# Nanobody mutations against a DUF3489 domain-containing protein

Target, a DUF3489 domain-containing protein from Alphaproteobacteria (possibly a single domain of it): MSQMQKTETKMEPIRSEKIAAPRAGSKQAKLVAMLSRKNGITISKASEALGWQNHTTSATMTGLRKRGYEIERVDRDNKENIYVIRGETNASN

Starting nanobody (VHH): QVQLQESGGGLVQPGGSLTLSCAASGYTRSIIGMGWFRQAPGKENEGVAAINLFIGDTTYADSVKGRFTISRDNAKDTVYLRMNSLKPEDTAIYYCASSRYYEGLSDDADYWGQGTQVTVSS

The two are predicted to dock like this:
């Protein structure tokens, strides 16, 4: 039988027990805070709050996803998409 | 589902201290925010302190800033409210609450505990 990788042992050091928090006071931390709100945030509003261009905000969210943050996109008809963190890494919907 | 159990309430003299605990069980990985609310007789429910479990940000009611501290166990199952310099107006039933979102002191929480009484003697 091949070696089965234990999930906790293959998490990167910053995620060994939990998703590593961004540095306190950083713009990444502010983005996570905005995504954590009940209604999440659009890229445009997050960019305005952070002083970023939209592509910077989008790229930052991609990086957060790679680190284990579950950022969901909520599609809306004729409106900018909302992005939100739902607070689970393993829960089915 | 999430179950919340408060403990640590009791009777204390003005100027005294208490620490409340809230143990969470069930699908606790669904929790982003946890907080404490209180209700005194004849008064509206009041947010006291809350914490974002992802980034550690905290929010406090103005009435408790500098006296109360919310914190959490590294194991993620328990949050605490350390209450110092207690006053008679802090007398209330204190409720633990949890949410899949962090909205500061919003009372729009997903789950609530049964409450624990804190009485600051007069």

The site on the target spans a helix (Val32, Ala33, Ser36), the following loop (Arg37, Lys38) and strands carrying Tyr69 and Ile85 to Glu88. Initially, the binder's CDR1 rests Ile32 against target Arg86 and Gly87. CDR2 sets Phe54 against target Tyr69 and Ile85, and binder Ile55 against the helix, while CDR3 engages target Ser36 to Lys38.

All structures and binding effects here are computed, not measured. Numbering is sequential along each chain, with no antibody scheme. Each design mutates the parent, the best binder so far, and only improvements carry forward.

## Phe54Leu

Phe54Leu is a large predicted improvement on the starting binder and becomes the parent. In CDR2, phenylalanine lies against target Tyr69 and Ile85, whereas leucine keeps Ile85 and exchanges Tyr69 for Val32. The smaller aliphatic side chain probably fits better between these hydrophobic helix and strand residues.

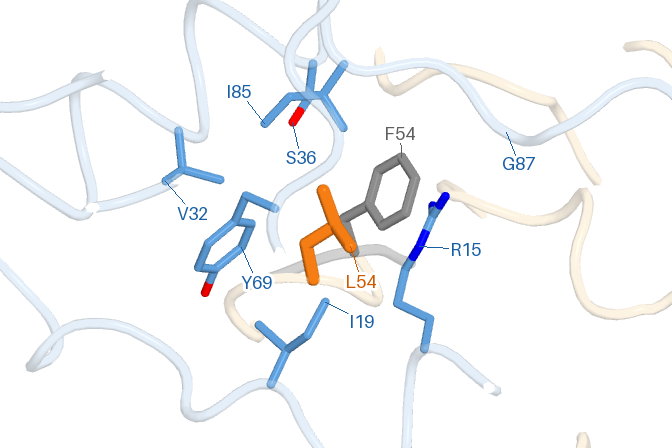
Phe54Leu, with the old side chain in gray, the new in orange, and target residues including Val32, Tyr69 and Ile85 in blue. The close-ups each come from a single predicted structure, whose polar contacts are dashed; the discussion ignores those that don't recur across predictions.

## Tyr27Gly/Tyr101Ile

This design is predicted to bind far more weakly than the parent. Binder Tyr27, in CDR1, hydrogen-bonds to target Glu88 and lies against it and Asn90. Binder Tyr101, in CDR3, covers target Arg37 and Lys38. With both rings removed, the binder cannot be placed reliably, and either loss could be responsible.

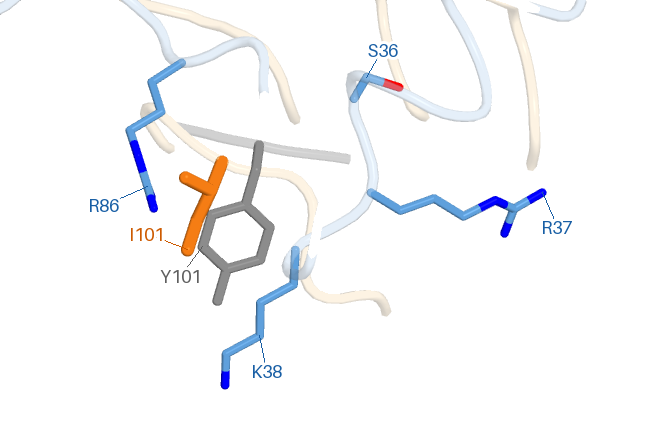
Tyr101Ile beside target Ser36, Arg37, Lys38 and Arg86.

## Tyr102Arg

With Tyr102Arg, the complex is expected to form far less readily. This CDR3 tyrosine shares a backbone-to-backbone hydrogen bond with target Ser36, and the mutant has no dependable binding mode. Arginine could make the same bond, so that contact does not explain the loss. Repulsion from target Arg37 and Lys38 might.

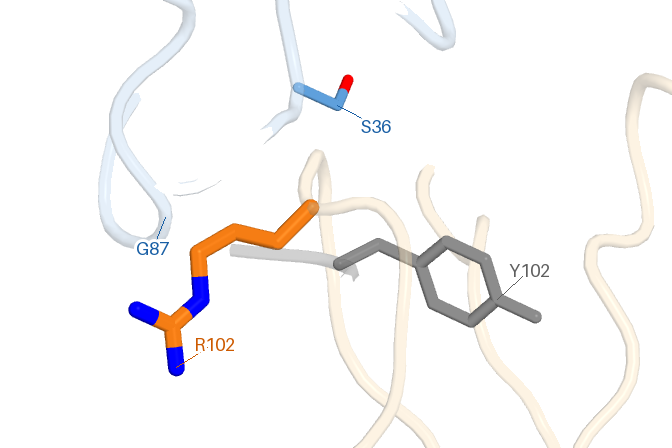
Tyr102Arg with target Ser36 and Gly87.

## Glu103Ala

Glu103Ala brings essentially no predicted change from the parent. The CDR3 glutamate leans on target Arg37 and hydrogen-bonds to the Lys38 backbone, while alanine makes no lasting contact. A close approach between binder Arg100 and target Arg86, both positive, also disappears, which may offset the loss.

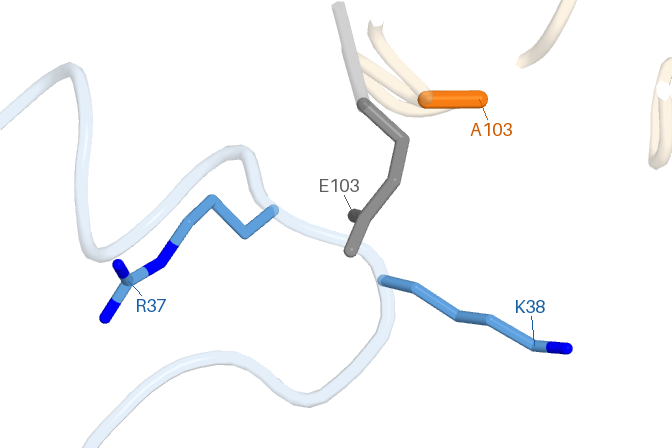
Glu103Ala beside target Arg37 and Lys38.

## Asn52Tyr

The Asn52Tyr binder is modelled as binding far more weakly than the parent. The CDR2 asparagine only grazes target Ala33 and Ser36, and with tyrosine no convincing complex emerges. There is probably too little room beside the helix for a ring.

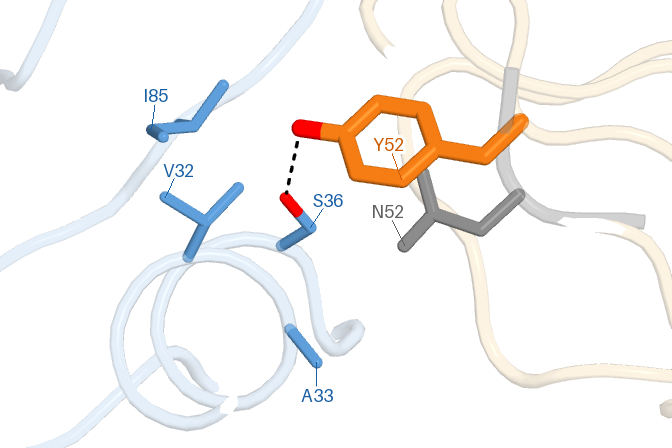
Asn52Tyr near target Val32, Ala33, Ser36 and Ile85.

## Asn52Leu/Asp108Asn

With Asn52Leu/Asp108Asn, the complex is predicted to form about as readily as the parent's. Leucine sits more fully against target Ala33 and Ser36, but CDR3 position 108 loses its salt bridge to target Lys38. Binder Arg29 gains a backbone hydrogen bond with target Glu88, and binder Ile55 trades target Ala33 for Ala29. Gains and losses may cancel, or each may be small.

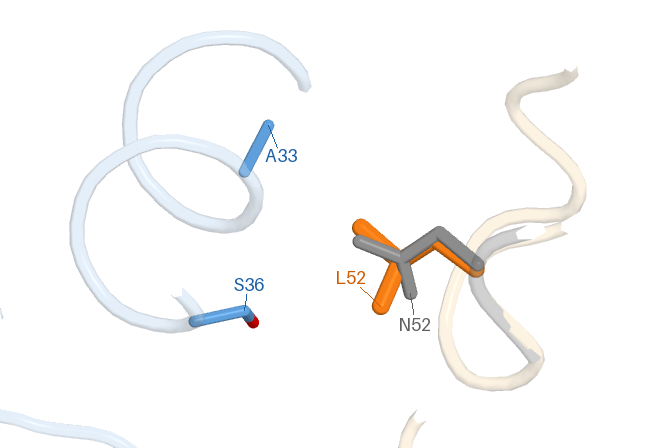
Asn52Leu beside target Ala33 and Ser36.

## Ile32Phe

Ile32Phe is a large predicted regression from the parent. The CDR1 isoleucine contacts target Gly87, and phenylalanine reaches Ile85 and Arg86 as well. The wider contact does not explain the result, though the ring may crowd the strand.

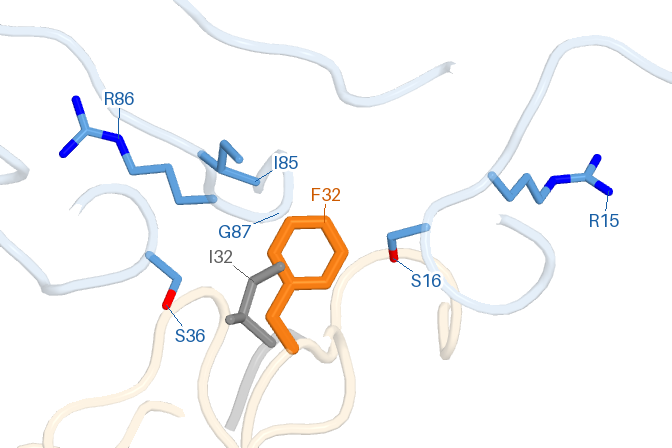
Ile32Phe along target Ile85, Arg86 and Gly87.

## Tyr27Trp/Tyr102Lys

This design is computed to bind far more weakly, with no well-defined orientation on the target. Tryptophan removes the hydroxyl from the binder residue facing target Glu88 and Asn90. Lysine adds positive charge where the binder meets target Ser36, echoing Tyr102Arg, but the two effects cannot be separated.

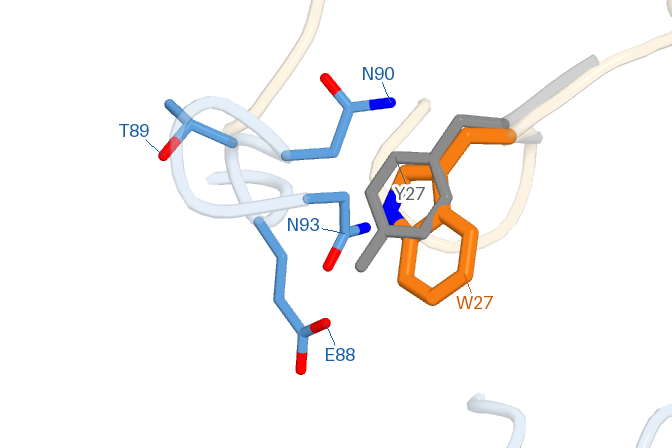
Tyr27Trp, overlaid on the parent's pose, near target Glu88 and Asn90.

## Leu54Gln

With Leu54Gln, the complex is expected to form about as readily as before. Glutamine keeps target Ile85, loses Val32 and adds a backbone-mediated hydrogen bond with Tyr69. Binder Arg29 also gains a salt bridge to target Glu70. These polar contacts may make up for the lost hydrophobic one. The parent keeps leucine.

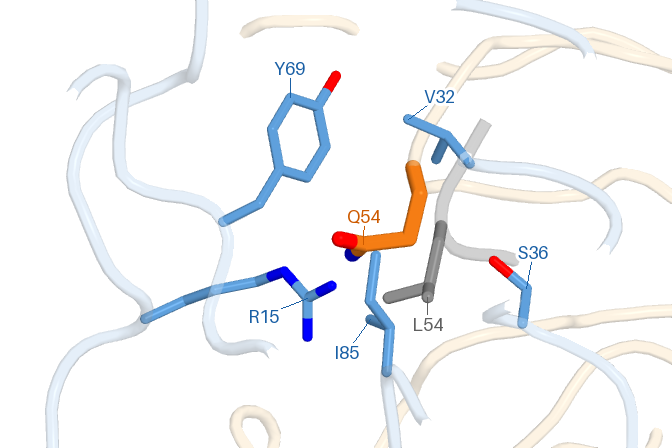
Leu54Gln among target Val32, Tyr69 and Ile85.

## Tyr27Trp/Ile55Lys

Tyr27Trp/Ile55Lys is a large computed step back, leaving the binder's placement uncertain. The parent's Ile55 covers target Val32 and Ala33, a nonpolar surface likely to suit lysine poorly. Tryptophan also alters the residue that hydrogen-bonds to target Glu88, so neither mutation can take the blame alone.

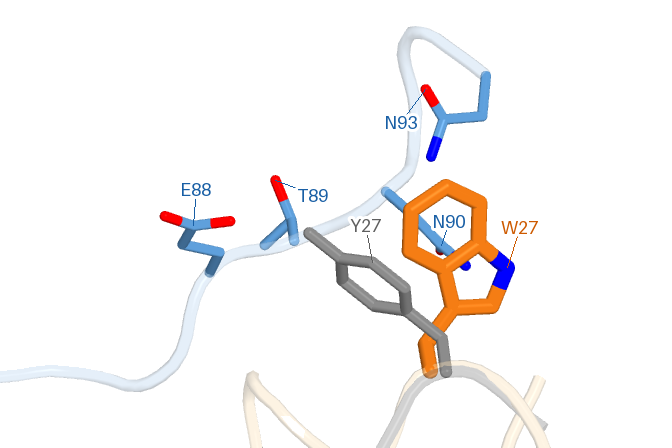
Tyr27Trp, superimposed on the parent's pose, with target Glu88, Thr89 and Asn90.

## Arg100Glu

The Arg100Glu binder is predicted to bind far more weakly. Although this CDR3 arginine sits near the like charge of target Arg86, it hydrogen-bonds to the target's Gly87 backbone and rests against Gly87 and Thr89. Glutamate offers a complementary charge yet yields no reliable complex, suggesting that arginine's reach and hydrogen bonding outweigh the repulsion.

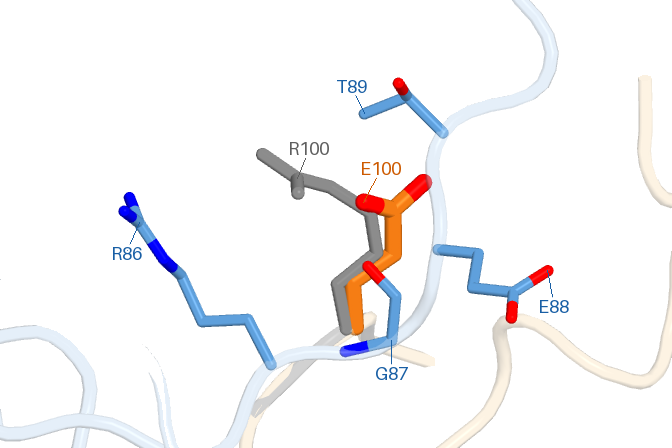
Arg100Glu, overlaid on the parent's pose, beside target Arg86 to Thr89.

## Tyr101Trp

With Tyr101Trp, the modelled complex forms about as readily as the parent's. Tryptophan loses target Arg37 but stays on Lys38, against which binder Asp108 now also rests. Either aromatic ring seems able to cover the lysine's hydrocarbon stem.

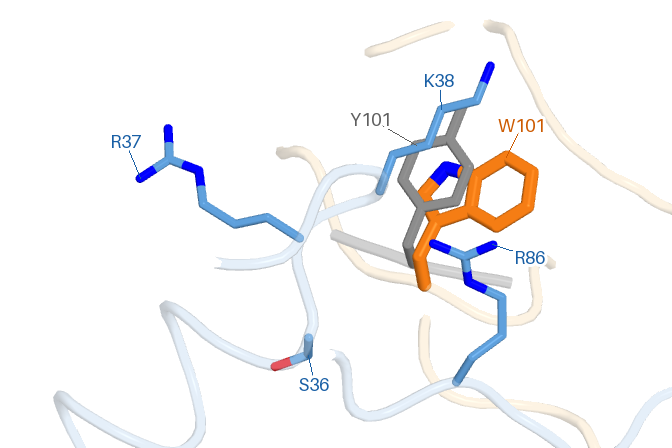
Tyr101Trp beside target Arg37 and Lys38.

## Arg29Asn

Arg29Asn leaves predicted binding about unchanged. The CDR1 arginine only brushes target Glu12, Pro13, Arg15, Gly87 and Glu88, and asparagine makes no persistent contact. Binder Tyr27 also loses its hold on target Glu88, so that interaction appears dispensable.

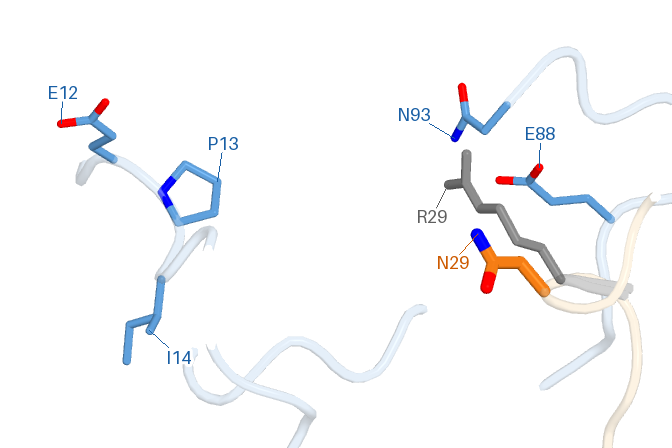
Arg29Asn near target Glu12, Pro13 and Glu88.

## Arg29Phe/Tyr101Glu

This design is expected to bind far more weakly, and its docking is unresolved. Phenylalanine replaces a lightly engaged arginine, while glutamate removes the ring lying on target Arg37 and Lys38. An opposite charge may be a poor substitute for that ring, although phenylalanine could also contribute.

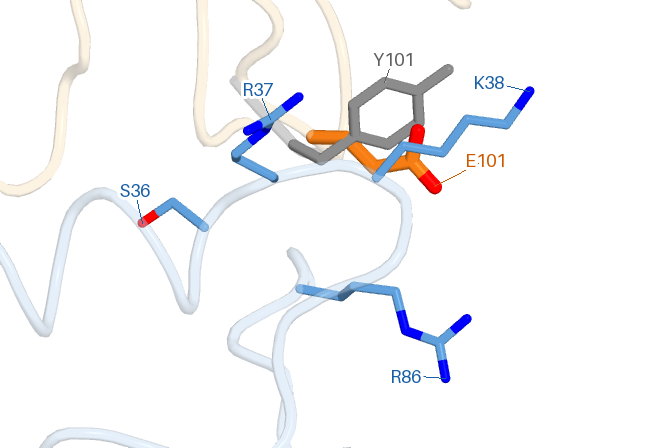
Tyr101Glu, placed in the parent's pose, beside target Arg37 and Lys38.

## Tyr27Asp/Arg100His

With Tyr27Asp/Arg100His, the complex is predicted to form far less readily, and no trustworthy arrangement emerges. Aspartate puts a negative charge where tyrosine meets target Glu88, and histidine lacks arginine's reach along target Gly87 and Thr89. Either could disrupt binding along this stretch.

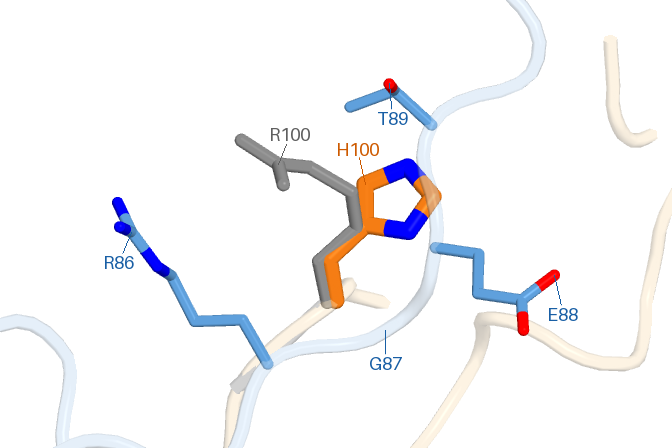
Arg100His, overlaid on the parent's pose, with target Arg86 to Thr89.

## Leu54Thr

Leu54Thr is a predicted regression from the parent. Threonine hydrogen-bonds to target Ser36 and makes a backbone-mediated bond with Tyr69, while binder Glu103 gains contact with target Lys38. However, leucine's contacts with target Val32 and Ile85 both vanish. Since glutamine keeps Ile85 and is tolerated, threonine is probably too short.

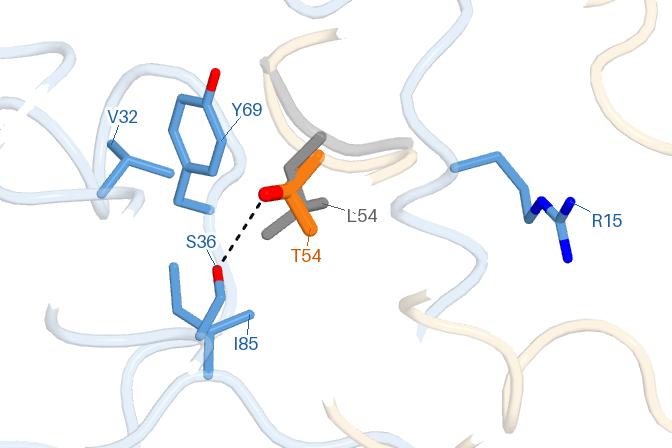
Leu54Thr among target Val32, Ser36, Tyr69 and Ile85.

## Arg29Gly/Leu54Arg

This binder is computed to bind far more weakly and finds no clear seat on the target. Arginine brings length and charge to the hydrophobic patch at target Val32 and Ile85. Glycine removes only glancing contacts but may loosen CDR1. Their separate costs are unknown.

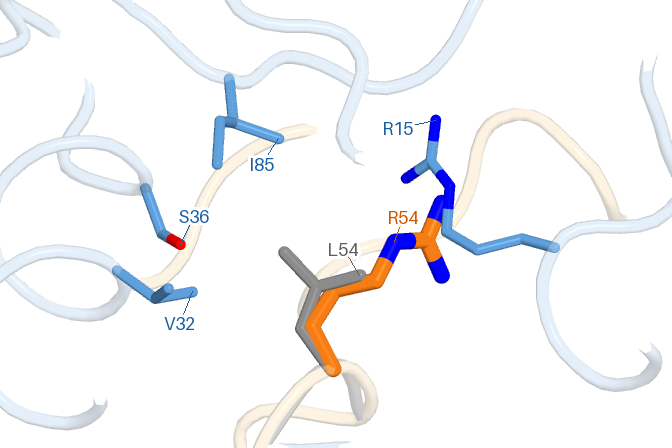
Leu54Arg, superimposed on the parent's pose, near target Arg15, Val32 and Ile85.

## Ser30Lys/Asp107Lys

With Ser30Lys/Asp107Lys, the complex is expected to form more readily, and both mutations join Phe54Leu in the parent. In CDR1, Ser30 skims target Gly87 and Glu88, and lysine just as lightly touches Glu70, Arg86 and Gly87. CDR3 position 107 has no stable contact before or after.

The binder shifts, so that its Arg29 gains a backbone-to-backbone hydrogen bond with target Glu88 and its Glu103 settles against target Lys38. Binder Tyr27 no longer lies against target Glu88 and Asn90, and binder Ile32 leaves target Gly87. The benefit may come from this repositioning or from longer-range electrostatics, and cannot be assigned to either lysine.

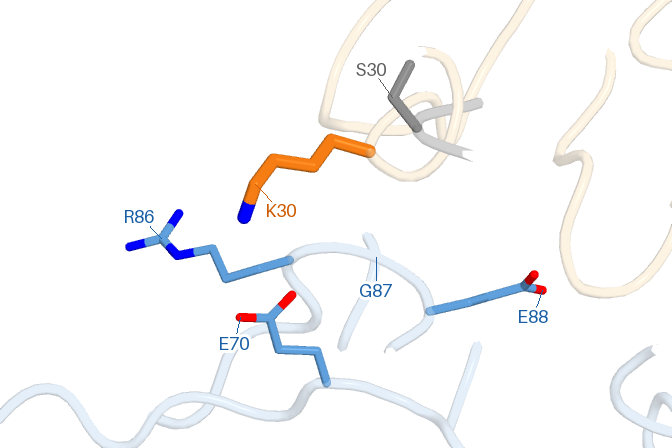
Ser30Lys near target Glu70, Arg86, Gly87 and Glu88.

## Tyr101Gln

Tyr101Gln is a large predicted regression from the new parent. Glutamine keeps target Lys38 but loses Arg37. The binder moves, its Arg100 gaining contact and a backbone hydrogen bond with target Gly87 while its Arg29 loses the bond to target Glu88. Tryptophan also gives up target Arg37, without evident cost in the previous parent, so the missing aromatic ring is the likelier cause.

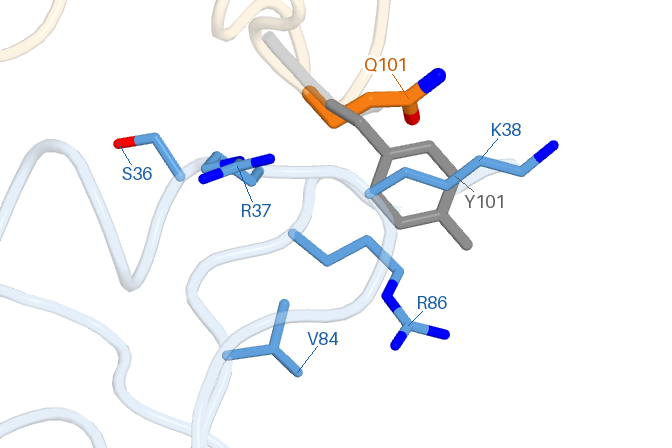
Tyr101Gln beside target Arg37, Lys38 and Arg86.

## Phe54Leu/Ser30Lys/Asp107Lys

The best design overall carries these three mutations and is predicted to bind far better than the starting nanobody, with a confidently modelled interface.

Its sequence: QVQLQESGGGLVQPGGSLTLSCAASGYTRKIIGMGWFRQAPGKENEGVAAINLLIGDTTYADSVKGRFTISRDNAKDTVYLRMNSLKPEDTAIYYCASSRYYEGLSKDADYWGQGTQVTVSS

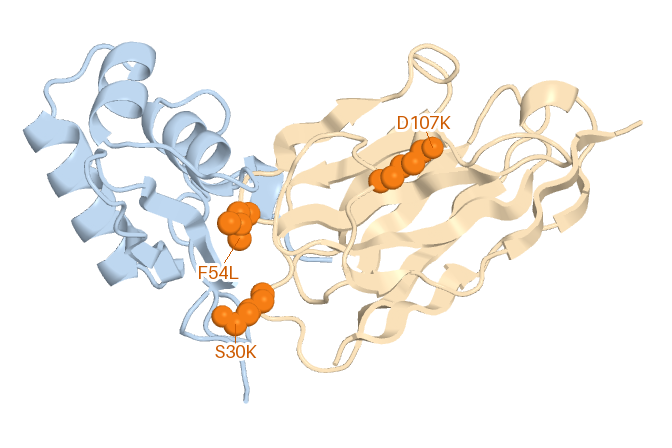
The whole complex, with the target in pale blue, the binder in pale orange, and binder Lys30, Leu54 and Lys107 as orange spheres.

Against the target's hydrophobic patch of Val32, Ala33, Tyr69 and Ile85, the predictions favor medium-sized side chains in CDR2. Binder Leu54 gives the clearest gain, with glutamine comparable and both bulky phenylalanine and short threonine worse. Binder Ile55 supplies nonpolar cover for the helix. Binder Asn52, which hydrogen-bonds to target Ser36 in the final complex, is best kept modest in size.

Along target Ser36 to Lys38, they favor an aromatic ring at binder position 101 and retention of binder Tyr102, whose backbone pairs with the target's. Binder Glu103 and Asp108 contact the basic loop but appear replaceable. Near target Gly87 and Glu88, they favor keeping binder Arg100 and Ile32, with Lys30 and Lys107 introduced as a pair. Binder Arg29 bonds through its backbone, and its side chain seems less important.

The predictions argue against rings at binder positions 32 and 52, positive charge at 102 and glutamate at 100. Positive charge at 54 or 55 is also suspect, though it appears only in double mutants. On this target, extra contact or a matching charge does not by itself improve predicted binding, and the size and shape of the side chain seem to matter more.